Q: The target is a phosphatidylinositol transfer protein N-terminal domain-containing protein from Meloidogyne.

Target sequence: MINAISHTTPQLVGAALFACSSTLQTPDAMLVREYRIVMPMTTAEFQIGRAFAYMETARKQTHKGEGVQIVQDEPFDNIPLCHGRYNEGQFTHKIYHLRSKIPSFVRPFVPNGLTRIHEHSWNSFPYLLTELYAPEWDENREKFSIRFETLCVGDNRGKDENALGLGSDMLKRREIVKMNIGEDNTNFRSKRAKRGPLVGNWQEKCKPCMCVYKVVTVNVRTHFPGAEKLVELEHRKINFKFHQQIFTSIDNWFGLTWDEVREQEVQLRTELDTQRAASLVTASSR

Starting minibinder: KRKLTKKEREKVEAALDFLEAFLSIFSGDGGDFSELREELREKAENGNPEEVLEVIADFFREFF

The predicted pose of the binder on its target:
Amino acid sequence: MINAISHTTPQLVGAALFACSSTLQTPDAMLVREYRIVMPMTTAEFQIGRAFAYMETARKQTHKGEGVQIVQDEPFDNIPLCHGRYNEGQFTHKIYHLRSKIPSFVRPFVPNGLTRIHEHSWNSFPYLLTELYAPEWDENREKFSIRFETLCVGDNRGKDENALGLGSDMLKRREIVKMNIGEDNTNFRSKRAKRGPLVGNWQEKCKPCMCVYKVVTVNVRTHFPGAEKLVELEHRKINFKFHQQIFTSIDNWFGLTWDEVREQEVQLRTELDTQRAASLVTASSR
Amino acid sequence: KRKLTKKEREKVEAALDFLEAFLSIFSGDGGDFSELREELREKAENGNPEEVLEVIADFFREFF
Repeated sequence: MINAISHTTPQLVGAALFACSSTLQTPDAMLVREYRIVMPMTTAEFQIGRAFAYMETARKQTHKGEGVQIVQDEPFDNIPLCHGRYNEGQFTHKIYHLRSKIPSFVRPFVPNGLTRIHEHSWNSFPYLLTELYAPEWDENREKFSIRFETLCVGDNRGKDENALGLGSDMLKRREIVKMNIGEDNTNFRSKRAKRGPLVGNWQEKCKPCMCVYKVVTVNVRTHFPGAEKLVELEHRKINFKFHQQIFTSIDNWFGLTWDEVREQEVQLRTELDTQRAASLVTASSR
Repeated sequence: KRKLTKKEREKVEAALDFLEAFLSIFSGDGGDFSELREELREKAENGNPEEVLEVIADFFREFF
């Protein structure tokens, strides 16, 4: 009885608590996490492996793109990103439709205007910027705004103090999280790439090497105490598992060209778009 | 410990479906929530399913 109460709330809600931290109460307060993830590969390999792992994960998800509307998916040019270092790539605008998925016992607590979450994503590899917001509930982004900045740096072991060029205020607020994807998986060895196992001082010794610098910024006003700590634990677990999967699946994607991976990605998107169209029609007819 | 009734299982799975759908929006680089789902499902099966549902409901109540 006591165990369920004391352990259930802190442990049950992972990445969503990441978005719900009550520590963001003041105008100057933002949750800032900088993840540093050394990977035993080149950035070109990582680009392919990340796309492959993302597709594997998407195929396993219970809702395989249901309720996701792609509003825009187009190239962009002359949009300065990361202090002008990147200015072209692929822009995506998605809307996540949540209304039909809300269980009846949860529905009283979900504002009507928060049934659609918008995502803007600017992909200018090795840089990626994603912003999440809910304009129908929070027009001015005062209650809810989440931003992901990712930079992949080749020949790098996570020792660049400010890879993303954060301003002094952000540097002061950030907490650095260094991830060792070799933890809990000391037996995996790639036959095709002849890499691993990731043991000992592998982060300092692996060749090739690169580091993923991922800065997550959360500006959310909530009243949920301890949410930040829960978000940290679950988000770290998700990021750890995903990046570990990129490496442990390397024999499945090593040797693929970008064109080959891109073709698989386009095929999967077509399948998900068919599912999205069917789910949106079903939801609207109800 | 005990097997969930059909109604309890349906309610638990619907709650987990929604939690996953919501959380996956915020995961960034492809969240995999299978471990979280199994952990919560096991807690419902081995203990008190209503408590798991209440925690999920409380999360959304406080989030919004």

All structures and binding effects here are computed estimates, untested by experiment.

What do the binder replacements I25→E and A57→F do?

A: Predicted binding is weaker, so the starting design remains the reference. Binder I25 lies against target Y96, L98, I117 and L132, and A57 against target F105. The variant cannot be placed reliably. Burying a charge may be costly, but the bulky phenylalanine could also contribute.

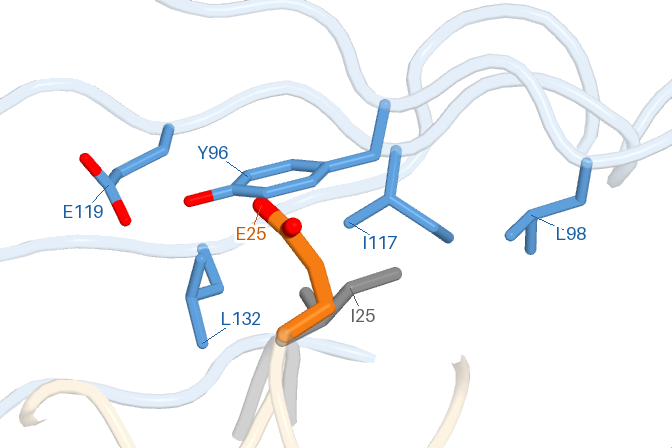
I25→E overlaid on the earlier pose near target Y96, L98, I117 and L132, with the old side chain gray, the new orange and target residues blue. Each close-up shows one of several predicted models, with close polar atoms joined by dashes; a bond that most other predictions lack is treated as absent in the text.

Q: What about S27→N and G30→I, in the loop after helix 1?

A: Computed binding goes up, and this becomes the reference. Both old residues only graze the target. In a shifted pose, N27 hydrogen-bonds to target H235 and touches I238, while I30 meets target Y54, I238, N239 and F242. Either the polar bond or the added nonpolar surface could help.

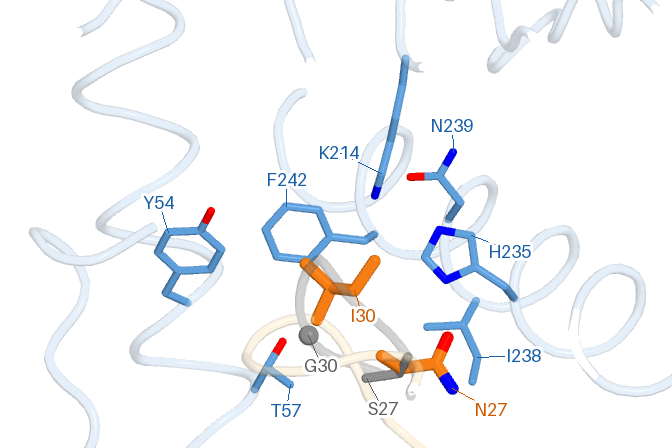
S27→N and G30→I near target Y54, H235, I238 and F242.

Q: And D29→G with L53→I?

A: The pair is predicted to be helpful and is kept. Loop residue 29 gives up contact with target Y54, while I53 in helix 3 stays on target F105. The pose moves, and the backbone of binder G28 hydrogen-bonds to target Y54. Glycine may let the loop settle, though its effect is not isolated.

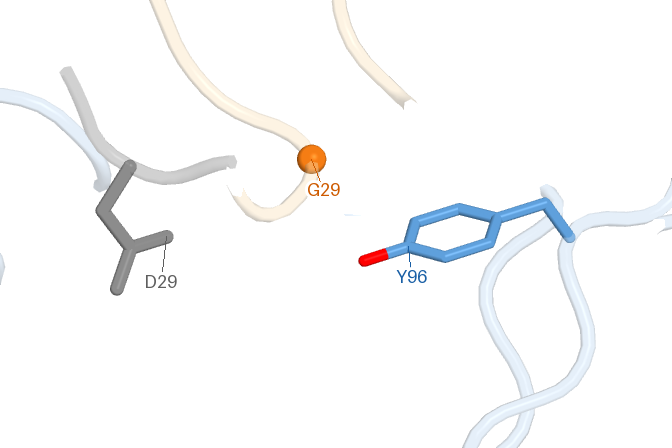
D29→G near target Y96, with the old binder overlaid on the new pose.

Q: How do E20→Y and I30→L fare?

A: Computed binding goes down sharply, and both are dropped. E20 in helix 1 has no steady partner, whereas I30 nestles among target Y54, T57, A58, Q61 and F242. Leucine might fit there poorly, or tyrosine might intrude, but no dependable pose emerges to tell.

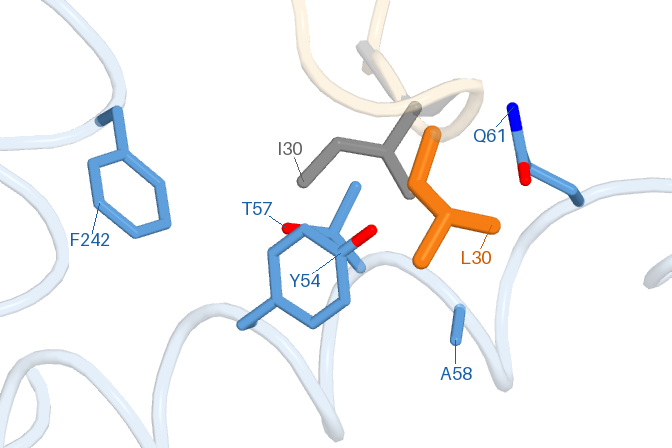
I30→L beside target Y54, T57, A58, Q61 and F242.

Q: What happens with F59→D and F60→M in helix 3?

A: They are computed to be unfavorable, so the reference stands. F59 covers target A227, L230 and V231, while D59 merely brushes target F224. M60 gains contact with target V106, but that probably cannot offset replacing a ring with a charge beside a nonpolar patch.

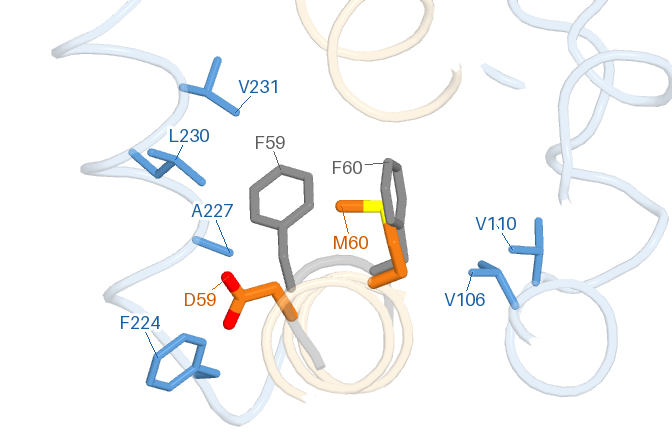
F59→D and F60→M near target V106, F224, A227, L230 and V231.

Q: And F18→Y alone, in helix 1?

A: It is predicted to be harmful, and phenylalanine stays. Both rings touch target K101, I102, P103, V106 and V110, so the contacts do not explain the difference. Perhaps the hydroxyl is poorly accommodated in these largely nonpolar surroundings.

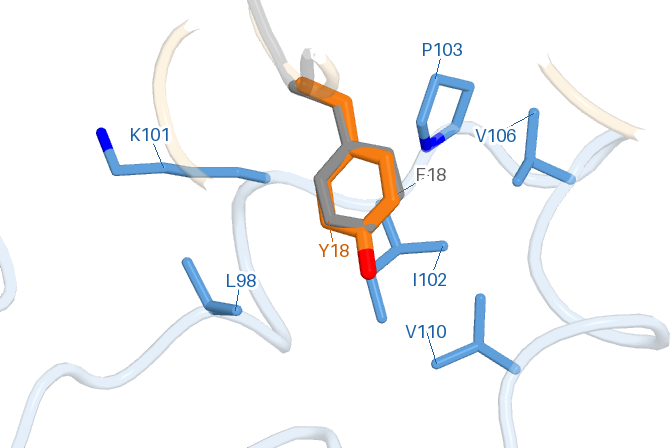
F18→Y against target K101, I102, P103, V106 and V110.

Q: What comes of L23→W, I25→L and E62→I?

A: Predicted binding is far weaker, and none is kept. In the reference, L23 touches target V231 and E234, I25 sits by target Y96 and I117, and E62 meets target F224. Tryptophan may crowd the interface, but without a trustworthy pose the cause stays open.

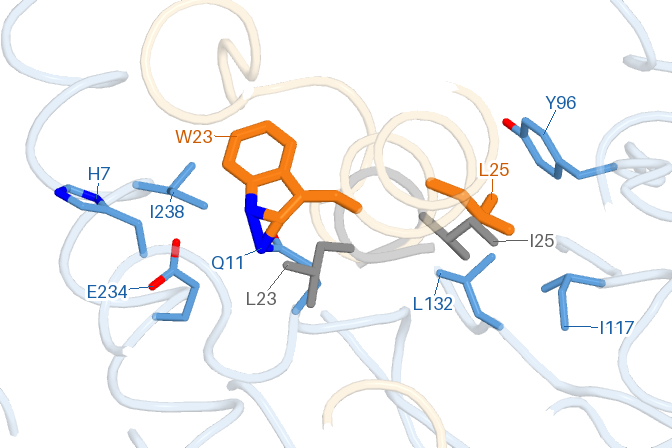
L23→W and I25→L near target Y96, I117, L132 and E234.

Q: How about F18→L with I30→V?

A: These are predicted to be harmless but bring no gain, leaving the reference unchanged. L18 retains the ring's partners except target V110. V30 holds target Y54, T57 and A58 but loses Q61 and F242. Somewhat smaller nonpolar side chains seem tolerable in this combination.

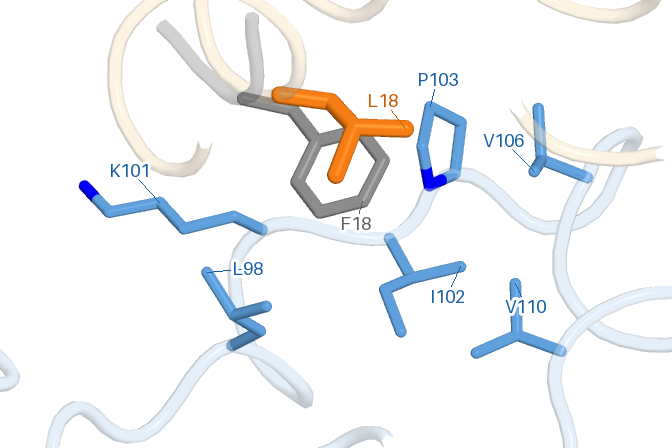
F18→L beside target K101, I102, P103, V106 and V110.

Q: What does G28→P do in the loop?

A: Predicted binding is stronger, and proline joins the reference. Glycine's backbone hydrogen bond to target Y54 gives way to packing against target T130 and F148, and binder E20 gains hydrogen bonds to target T62. Proline plausibly fills nonpolar space while stiffening the loop.

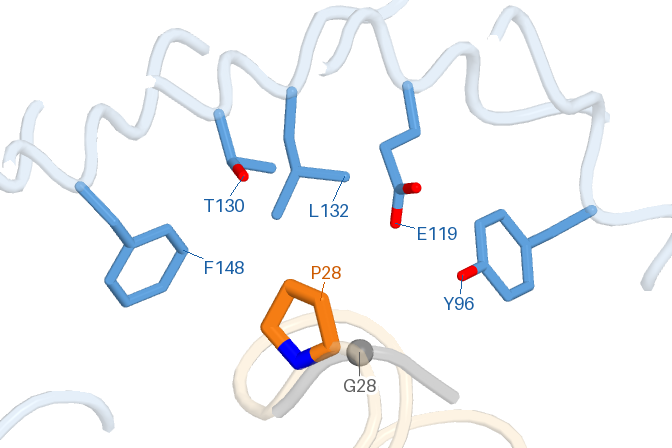
G28→P near target T130, L132 and F148.

Q: And P28→N with F63→L?

A: This variant is computed to be very unfavorable and is set aside. The pose shifts, and N28 trades target T130 and F148 for Y54. In helix 3, L63 keeps target V220 but loses A227, V231 and a backbone hydrogen bond to T222. Lost nonpolar packing at either site could be responsible.

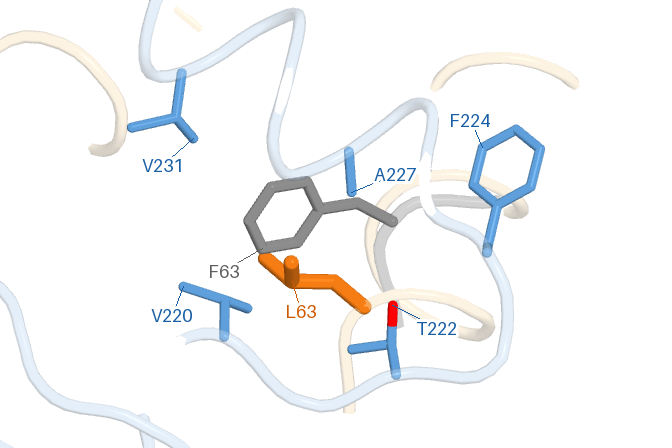
F63→L among target V220, T222, A227 and V231.

Q: What is the effect of F26→M and F33→Y?

A: Computed binding is about the same, so the reference holds. In helix 1, M26 keeps phenylalanine's contacts with target F144, I146 and V231, though not its backbone hydrogen bond to target H235. Either ring at loop position 33 touches target I238. Similar packing may explain the similar result.

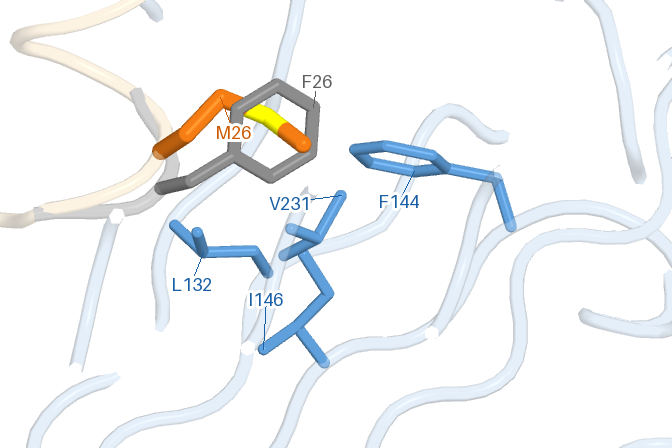
F26→M beside target F144, I146 and V231.

Q: What if F26→M and F33→Y come with P49→A?

A: Together they are computed to be favorable, and all three carry forward. M26 packs as in the previous variant, while Y33 now also hydrogen-bonds to target E234. Only P49→A separates the two variants, yet neither residue there steadily touches the target. Its benefit in this combination is presumably indirect, perhaps through the shape of helix 3.

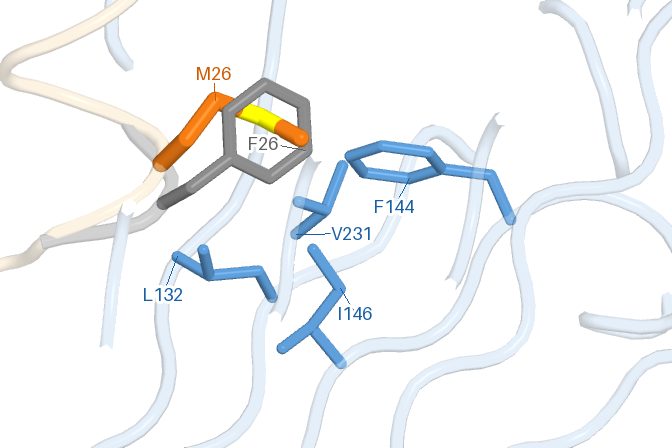
F26→M with target L132, F144, I146 and V231.

Q: How do A15→G and A21→L in helix 1 compare?

A: Computed binding goes up, making this the reference. G15 largely withdraws from target F105, which binder I56 now touches. L21 keeps alanine's contact with target K101 and extends to H63. That longer reach may help, but neither replacement is examined alone.

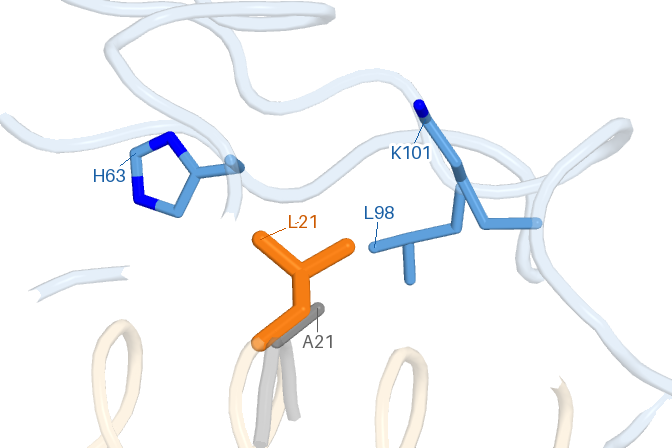
A21→L near target H63, L98 and K101.

Q: And G31→Y with F60→M?

A: The combination is predicted to be very harmful and is discarded. Y31 keeps the backbone hydrogen bond to target Q61 and adds contact with I238, while binder I30 loses target I238 and N239, suggesting crowding in the loop. M60 still touches target V106, but it also appears in an earlier unfavorable variant and may share the blame.

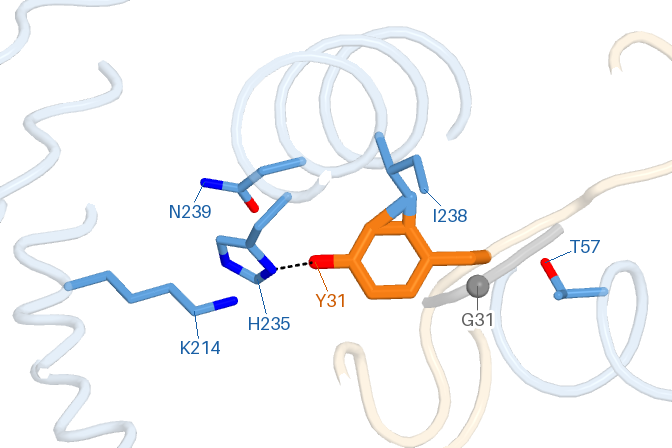
G31→Y near target T57, H235, I238 and N239.

Q: What about F18→P and F64→A?

A: Computed binding goes down steeply, so both phenylalanines stay. F18 lies against target L98, K101, I102, P103 and V106, and terminal F64 against target F109, V110, P111 and L114. The variant's placement is uncertain. Losing both rings probably removes much packing, and proline may also disrupt helix 1.

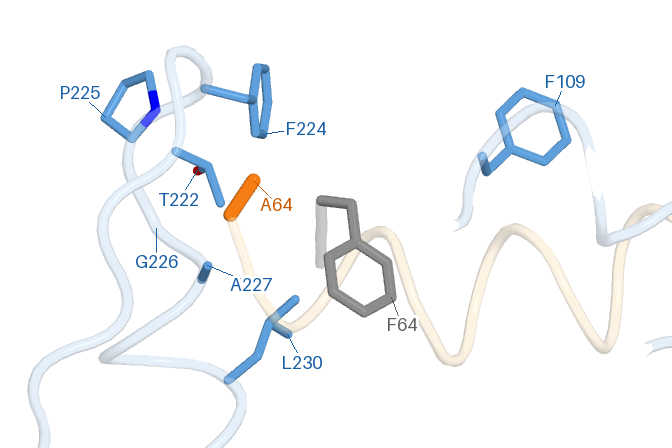
F64→A overlaid on the earlier pose near target F109, T222 and F224.

Q: What follows from G29→S and R37→E?

A: Predicted binding is much weaker, and neither is adopted. S29 leans on target Y54, which glycine only skims, while E37 in helix 2 loses arginine's contact with target T62. Binder E35 also loses its salt bridge to target K241. The loop may need glycine's freedom, or the charge reversal may be costly.

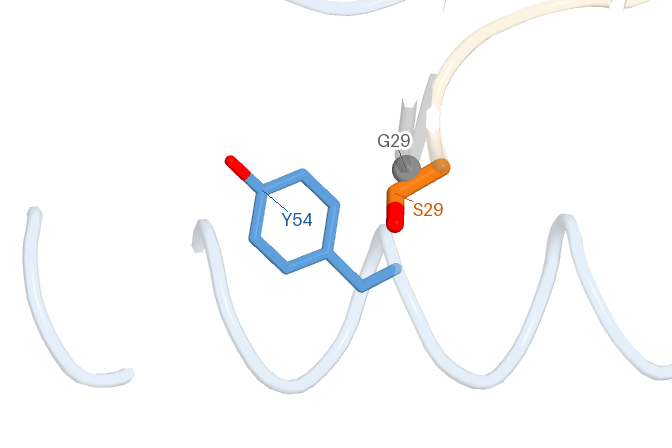
G29→S beside target Y54.

Q: And F22→L, I56→M and A57→D?

A: They are computed to be strongly unfavorable, and the reference is retained. F22 in helix 1 scarcely reaches target I117, while I56 and A57 in helix 3 rest on target F105. Aspartate probably suits that aromatic surface poorly, though simultaneous changes and an unresolved pose prevent singling it out.

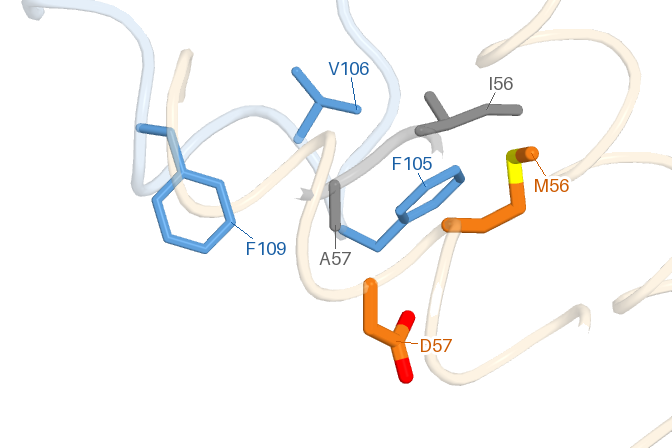
I56→M and A57→D overlaid on the earlier pose near target F105, V106 and F109.

Q: Which design comes out best overall?

A: The reference reached with A15→G and A21→L, whose predicted binding is far stronger than the starting design's. It also carries F26→M, S27→N, G28→P, D29→G, G30→I, F33→Y, P49→A and L53→I, and its interface is modeled with confidence.

Final sequence: KRKLTKKEREKVEAGLDFLELFLSIMNPGIGDYSELREELREKAENGNAEEVIEVIADFFREFF

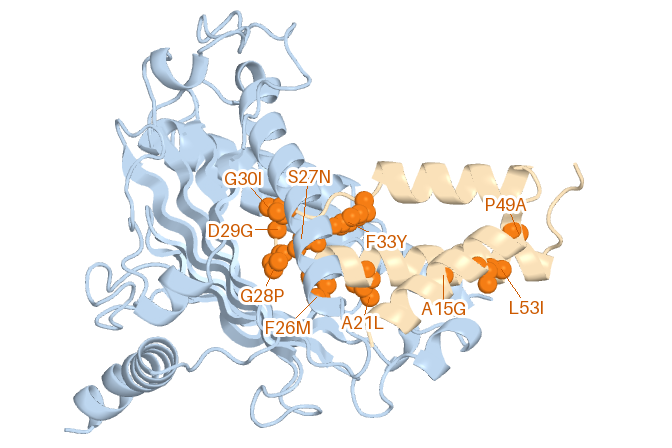
The whole final complex, with the target pale blue, the binder pale orange and side chains that differ from the start as orange spheres.

Q: What does this target want from a binder?

A: The predictions favor broad nonpolar coverage. In helix 1, that means a large hydrophobe at 18 against target I102 and P103, isoleucine at 25 against target Y96 and I117, and methionine or phenylalanine at 26 against target F144. Binder I53, I56 and A57 cover target F105, while the rings of binder F60, F63 and F64 meet target V106, V220 and F109, respectively.

In the loop, they favor proline at 28, the clearest single gain, alongside asparagine at 27, glycines at 29 and 31, and isoleucine or valine at 30. Polar partners complete the modeled interface, with binder E20, N27 and Y33 hydrogen-bonding to target T62, H235 and E234, and acidic binder D32 and E35 pairing with target K60 and K241.

They disfavor tyrosine at binder position 18. Less certainly, because those replacements come in groups, they argue against charges at 25, 57 or 59, proline within helix 1, bulk at 31, methionine at 60, and smaller side chains at 63 or 64.